# Side-chain swaps in a nanobody against FucU

The target was the fucose operon protein FucU from Pseudomonadota.

Target sequence: MLRNIDPLLGPELLSVLRAMGHGEDIAIVDRNYPAMSAGPQLIRQDAADGPRVLDAILSVLPLDKGAQTVTRMEVRDKPAEILPVMSDFISVAKAHAPHLEVDSLPPTEFKERASKAVAIVVTGETRVYGNMLIRKGTLPV

Starting nanobody, numbered sequentially rather than by an antibody scheme: QLQLVESGGGLVQAGGSMRLSCAASRNSDLNFMGWHRQAPGKQRELVAKIFYHYKSYADSVKGRFTISRDNTKNTVYLQMNSLKVEDTAVYYCAAGDVGTENLYWGQGTQVTVSS

Modelled complex:
Amino acid sequence: MLRNIDPLLGPELLSVLRAMGHGEDIAIVDRNYPAMSAGPQLIRQDAADGPRVLDAILSVLPLDKGAQTVTRMEVRDKPAEILPVMSDFISVAKAHAPHLEVDSLPPTEFKERASKAVAIVVTGETRVYGNMLIRKGTLPV
Amino acid sequence: QLQLVESGGGLVQAGGSMRLSCAASRNSDLNFMGWHRQAPGKQRELVAKIFYHYKSYADSVKGRFTISRDNTKNTVYLQMNSLKVEDTAVYYCAAGDVGTENLYWGQGTQVTVSS
Repeated sequence: MLRNIDPLLGPELLSVLRAMGHGEDIAIVDRNYPAMSAGPQLIRQDAADGPRVLDAILSVLPLDKGAQTVTRMEVRDKPAEILPVMSDFISVAKAHAPHLEVDSLPPTEFKERASKAVAIVVTGETRVYGNMLIRKGTLPV
Repeated sequence: QLQLVESGGGLVQAGGSMRLSCAASRNSDLNFMGWHRQAPGKQRELVAKIFYHYKSYADSVKGRFTISRDNTKNTVYLQMNSLKVEDTAVYYCAAGDVGTENLYWGQGTQVTVSS
């Protein structure tokens, strides 16, 4: 346990977050996401839901500026539909970045982008489409 | 349309205490309620939040501030103890509504901490 560090941020996840460069992505995905075959390093957070894991990550990870900073997976063929799991993710993200505009990608394009992430965090999220991409920014110097 | 009304702000001496309240026009399907603050010339920052049953705080206020929610009154509170001059800001209530992409905001309440 560390002072002022969310207990969900284990050593493997902290190592990735600290090592990430500006503009690199990390994916946070539901328990059914095909993470084993996706390519990136797999990090498991099976006991916590997606929005809770996002909150832990954003407690230390600065968000990038501009487009594709926080990206949700769209419902197939219904790009404007906002499911409760998506609202939960968005509320967490906007609490950390009040002016954030959340982007979206269709499932195929989301998975293609996630395959280039530095890691995929598989959560205990049971709701479908519980998937989010997060792009690291910089801290002011 | 969700409406949020803050109250309880004002002037307080350093080391003192103050309690902010925020009443929501409805309580159903709010996944998030929290407090942000904005000092003059600064960006709005998250101070404390309740996400469902999970509470968290900015590092600068941990141990001094406590967030709570009264489900019977559709109200979220921020108890602020051991106040410092740097806590001076406009405090904004925020809430997230399930099924939307929106975070809703109150009009803000001024908190001024004098030395």

All structures and changes in binding described here were predicted by computer, and none was measured experimentally.

## 1. F32Y

With the starting nanobody as the template, the CDR1 swap F32Y reduced predicted binding. Tyrosine lay against target Ala95 just as phenylalanine had, but nanobody His36 lost its hydrogen bond to the Ala95 backbone. The extra hydroxyl may have disturbed the fit around this small helical residue.

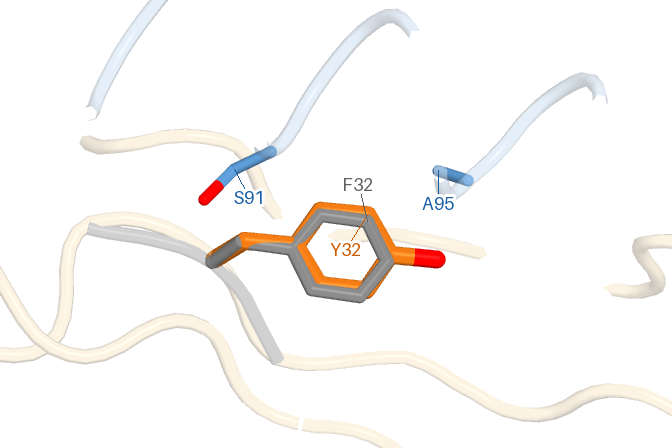
F32Y beside target Ser91 and Ala95, with the old side chain in gray, the new one in orange and target residues in blue. Throughout, dashed lines are the polar contacts of just the one model drawn; the text follows the consensus of the predictions, so the two can differ.

## 2. F51T

Predicted affinity decreased sharply with F51T in CDR2. The template's Phe51 rested on target Pro51, Asp88 and Val92, whereas the mutant could not be placed reliably on the target. Threonine was probably too small and polar to cover this largely nonpolar patch.

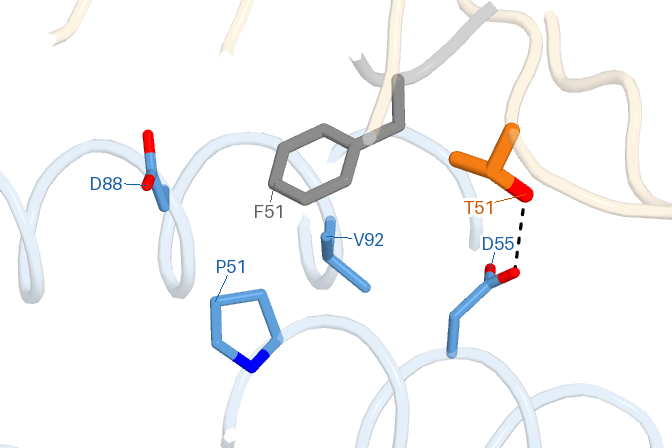
F51T with target Pro51, Asp55, Asp88 and Val92.

## 3. Y54V+E101R

The double mutant Y54V+E101R showed greatly reduced predicted binding. In the template, CDR2 Tyr54 lay against target Arg52, while CDR3 Glu101 touched target Ile82 and Ile90 and made a backbone hydrogen bond to Lys94. The mutant gave no dependable complex, so the loss could not be assigned to either swap.

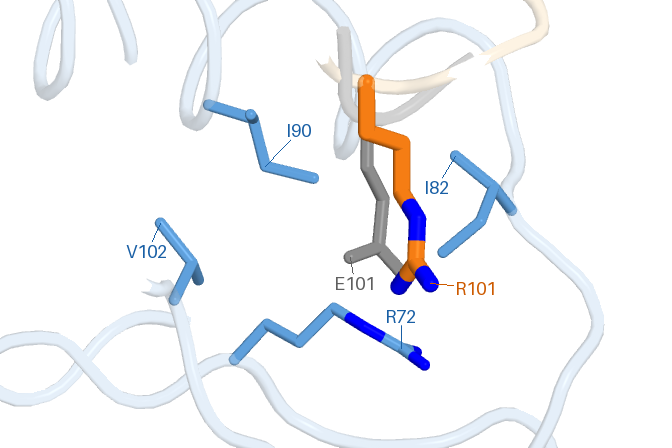
E101R with target Arg72, Ile82, Ile90 and Val102.

## 4. N31Y+Y54W

Combining N31Y with Y54W caused a large decrease in predicted affinity. Asn31 in CDR1 had formed hydrogen bonds to target Asp88, Ser91 and the backbone of Ser87, and the mutant had no well-defined binding mode. A tyrosine would struggle to reproduce that compact amide's network, although the larger ring at nanobody position 54, next to target Arg52, may also have contributed.

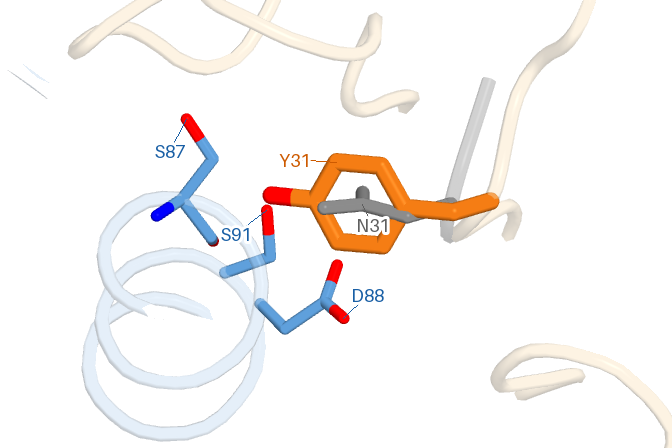
N31Y superimposed on the template's pose, near target Ser87, Asp88 and Ser91.

## 5. G99L+L103K

Two CDR3 swaps, G99L+L103K, strongly reduced predicted binding. The template's Gly99 had bonded through its backbone to target Ser87, and its Leu103 had leaned on target Lys94. The mutant's placement was uncertain. Adding a side chain to glycine could have crowded the loop, and the new lysine could have been repelled by target Lys94.

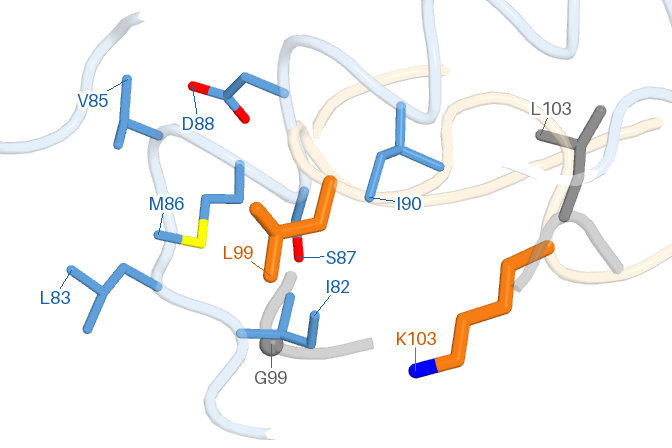
G99L+L103K overlaid on the template's pose, with target residues including Ile82, Ser87, Asp88 and Ile90.

## 6. E101W

On its own, E101W decreased predicted affinity steeply. Nanobody Glu101 had fitted beside target Ile82 and Ile90, but no credible complex emerged with tryptophan. Although two isoleucines might seem to invite a hydrophobic partner, the rigid indole may have been too bulky for the space.

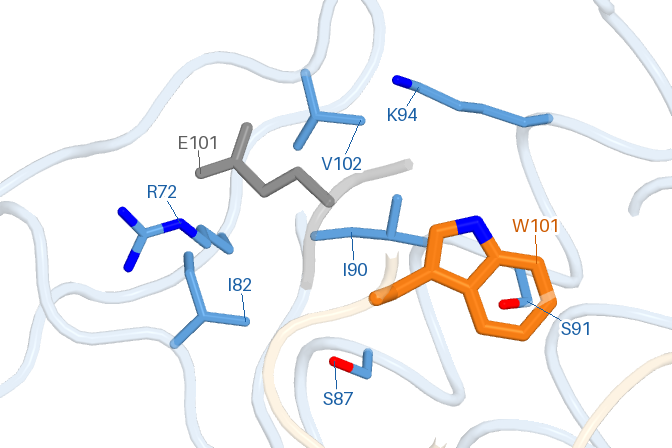
E101W placed on the template's pose, with target residues including Ile82, Ile90 and Lys94.

## 7. E101F

The E101F mutant also had far lower predicted affinity. Its binding geometry was unresolved, leaving no clear replacement for the glutamate's contacts with target Ile82, Ile90 and Lys94. Together with the tryptophan result, this suggested that the site accommodated aromatic rings poorly.

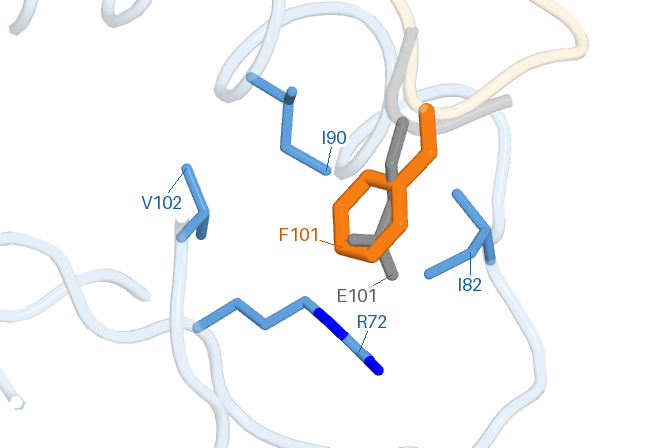
E101F with target Arg72, Ile82, Ile90 and Val102.

## 8. L103F

Predicted binding was improved by L103F in CDR3. Leucine had touched only target Lys94, whereas phenylalanine spread across Ser91, Lys94 and Ala95, on neighboring turns of a helix. Elsewhere, nanobody Tyr54 gained a hydrogen bond to target Arg52, and nanobody Thr100 lost its backbone bond to target Ser87. Broader coverage of the helix by the flat ring plausibly explained the gain. This mutant became the template.

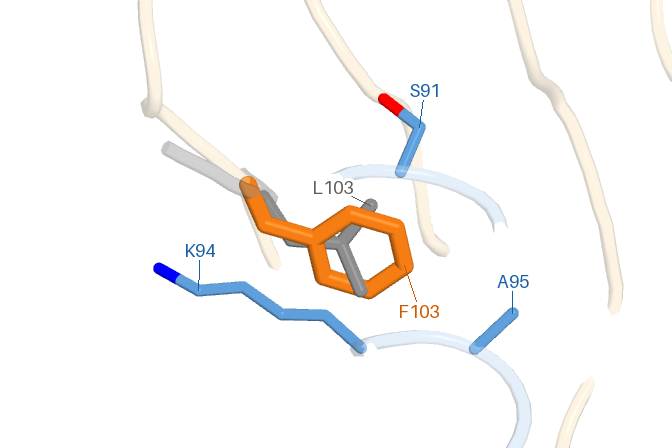
L103F with target Ser91, Lys94 and Ala95.

## 9. Y52F

The CDR2 swap Y52F reduced predicted binding severely. Nanobody Tyr52 had both rested against target Asp88 and hydrogen-bonded to it, and the mutant could not be positioned with confidence. Because only the hydroxyl was removed, its bond to the aspartate appeared to be an important anchor.

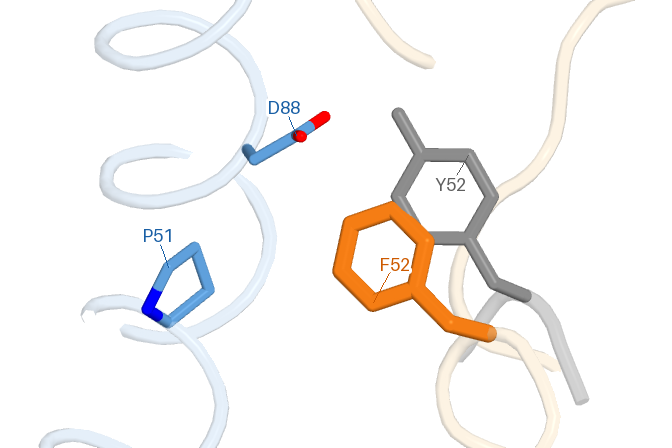
Y52F with target Pro51 and Asp88.

## 10. F32V+H53D

With F32V+H53D, predicted affinity increased. Nanobody Phe32 had contacted target Ala95, and the smaller valine sat against Ser91 instead. CDR2 residue 53 made no consistent target contact as either histidine or aspartate. A better fit at position 32 was one possible explanation, but an indirect effect of the new charge could not be excluded. Both swaps were carried forward.

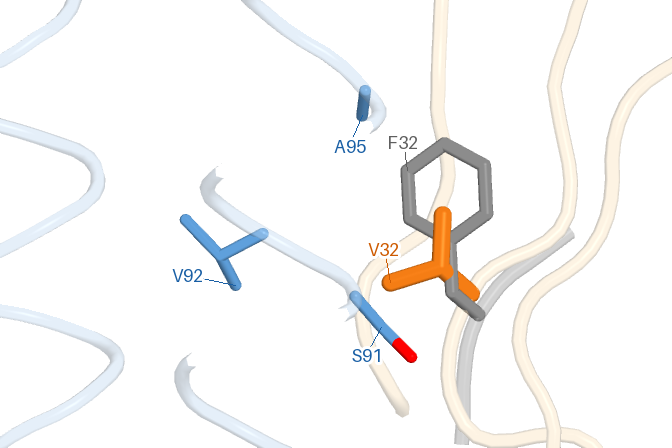
F32V with target Ser91, Val92 and Ala95.

## 11. D97I+F103R

A large decrease in predicted affinity followed D97I+F103R. In the template's CDR3, Asp97 only grazed target Ser87 and Ser91, while Phe103 covered target Ser91, Lys94 and Ala95. The mutant yielded no trustworthy arrangement. Replacing the ring with a positive charge near target Lys94 was a plausible cause, though the isoleucine's share remained unknown.

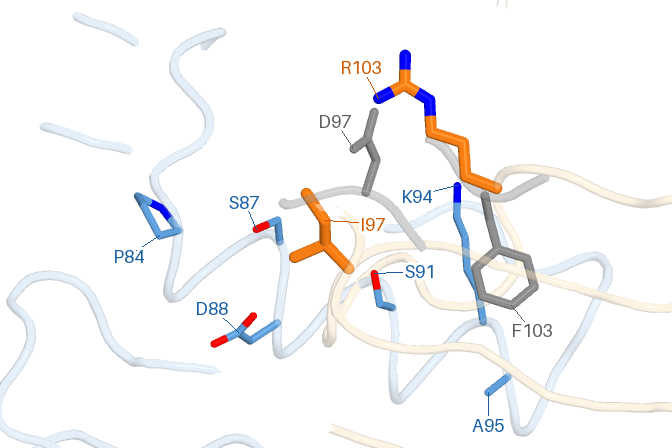
D97I+F103R superimposed on the template's pose, with target residues including Ser87, Ser91, Lys94 and Ala95.

## 12. F51I+V98Y

The pair F51I+V98Y reduced predicted binding. Nanobody Ile51 kept the contact with target Val92 and reached Asp55, but gave up target Pro51 and Asp88. In CDR3, Tyr98 met target Pro84 as valine had.

The changes extended to other nanobody residues. Asn31 lost its hydrogen bonds to target Ser87 and Ser91, and His36 no longer packed against target Ala95. These losses apparently outweighed a new contact from Tyr52 to target Pro51 and a restored backbone bond from Thr100 to target Ser87.

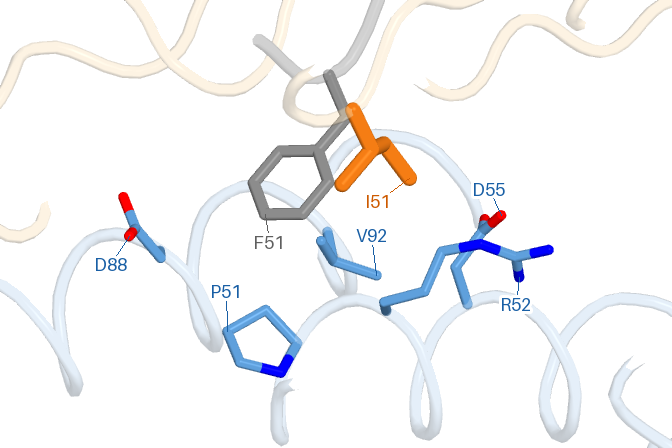
F51I with target Pro51, Arg52, Asp55, Asp88 and Val92.

## 13. V32L+D97E

Lengthening two side chains through V32L+D97E improved predicted binding. Where nanobody Val32 had touched only target Ser91, leucine reached Ser91, Val92 and Ala95. Nanobody Glu97, like the aspartate before it, merely brushed target Ser87 and Ser91. The contacts suggested that leucine fitted the helix more fully, but neither swap was tested alone. Both entered the template.

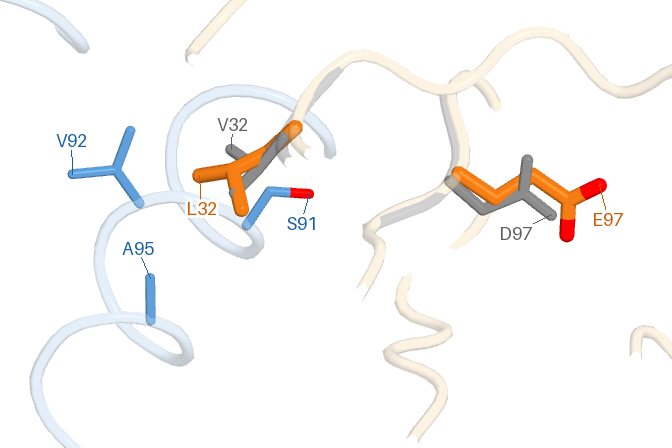
V32L+D97E with target Ser91, Val92 and Ala95.

## 14. Y54R+E101P

Predicted binding was essentially unchanged by Y54R+E101P. Nanobody Arg54 still lay against target Arg52, but lost the tyrosine's hydrogen bond and brought like charges together. Nanobody Pro101 touched target Ile82 instead of Ile90 and lacked the backbone bond to Lys94. The contacts did not explain why these changes cost so little. The template was retained.

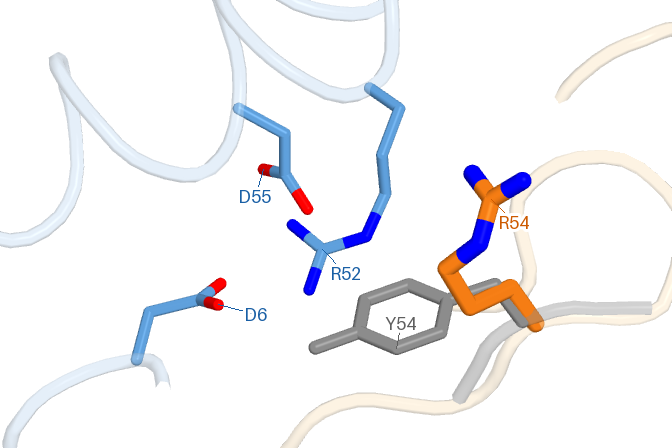
Y54R with target Asp6, Arg52 and Asp55.

## 15. T100N

The CDR3 swap T100N left predicted affinity about the same. In this template, Thr100 made a backbone hydrogen bond to target Ser87, whereas asparagine only skimmed Ile82 and Ser87. A new hydrogen bond from nanobody Tyr54 to target Asp6 may have compensated. The swap was not kept.

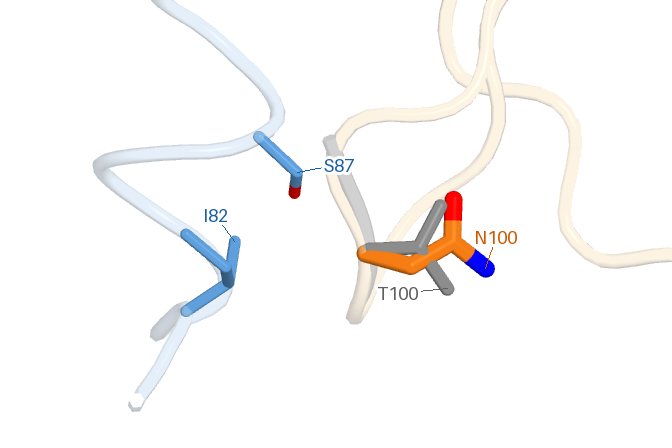
T100N with target Ile82 and Ser87.

## 16. G99I+F103T

For G99I+F103T, predicted binding was greatly reduced. The swaps affected both the backbone bond site at nanobody Gly99, facing target Ser87, and the ring that covered target Ser91, Lys94 and Ala95. No reliable complex was obtained. Crowding by isoleucine, lost packing with threonine, or both could have been responsible.

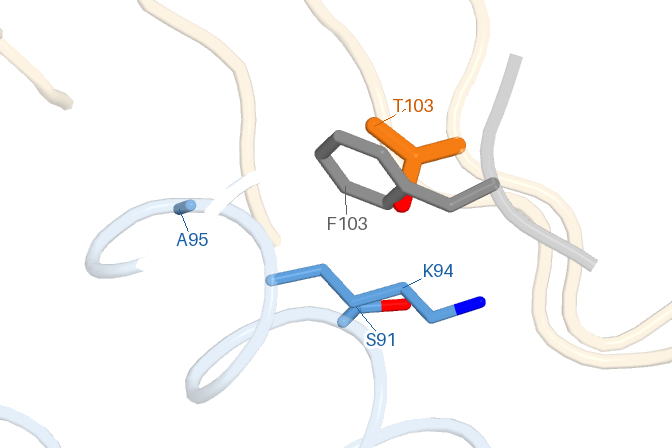
F103T with target Ser91, Lys94 and Ala95.

## The final template and what the predictions favored

The best design was mutant 13, which differed from the start by F32L+H53D+D97E+L103F. It had much higher predicted affinity than the starting nanobody and a confidently modelled interface.

Final sequence: QLQLVESGGGLVQAGGSMRLSCAASRNSDLNLMGWHRQAPGKQRELVAKIFYDYKSYADSVKGRFTISRDNTKNTVYLQMNSLKVEDTAVYYCAAGEVGTENFYWGQGTQVTVSS

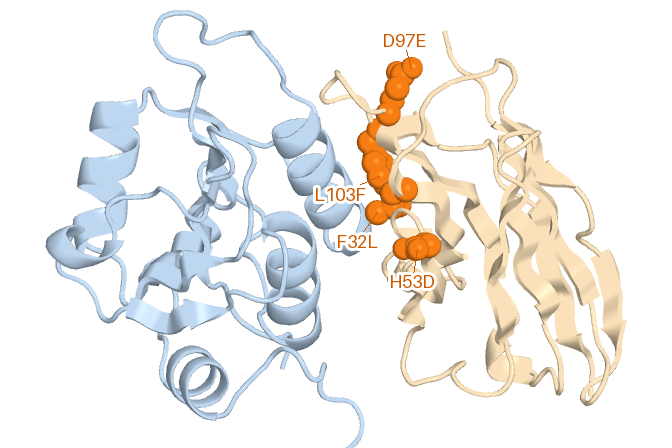
The final complex, with the target in pale blue, the nanobody in pale orange and side chains that differ from the start as orange spheres.

The predictions favored close nonpolar coverage of the target helix around Ser91, Val92, Lys94 and Ala95. In the best nanobody, this came from leucine at position 32 and phenylalanines at 51 and 103. Beside that patch, target Ser87, Asp88 and Ser91 were best served by hydrogen-bonding partners: the nanobody's Asn31 amide, Tyr52 hydroxyl and Gly99 backbone. A salt bridge from nanobody Lys49 to target Asp55 and a bond from nanobody His36 to target Ala95 were also present, though neither position was varied.

On the nanobody, the predictions disfavored tyrosine at 32, threonine at 51, loss of the hydroxyl at 52 and aromatic rings at 101. Paired swaps argued less directly against bulk at 31 or 99 and against positive or small polar residues at 103. Positions 54, 100 and 101 allowed some variation, but none of the alternatives tried there increased predicted affinity.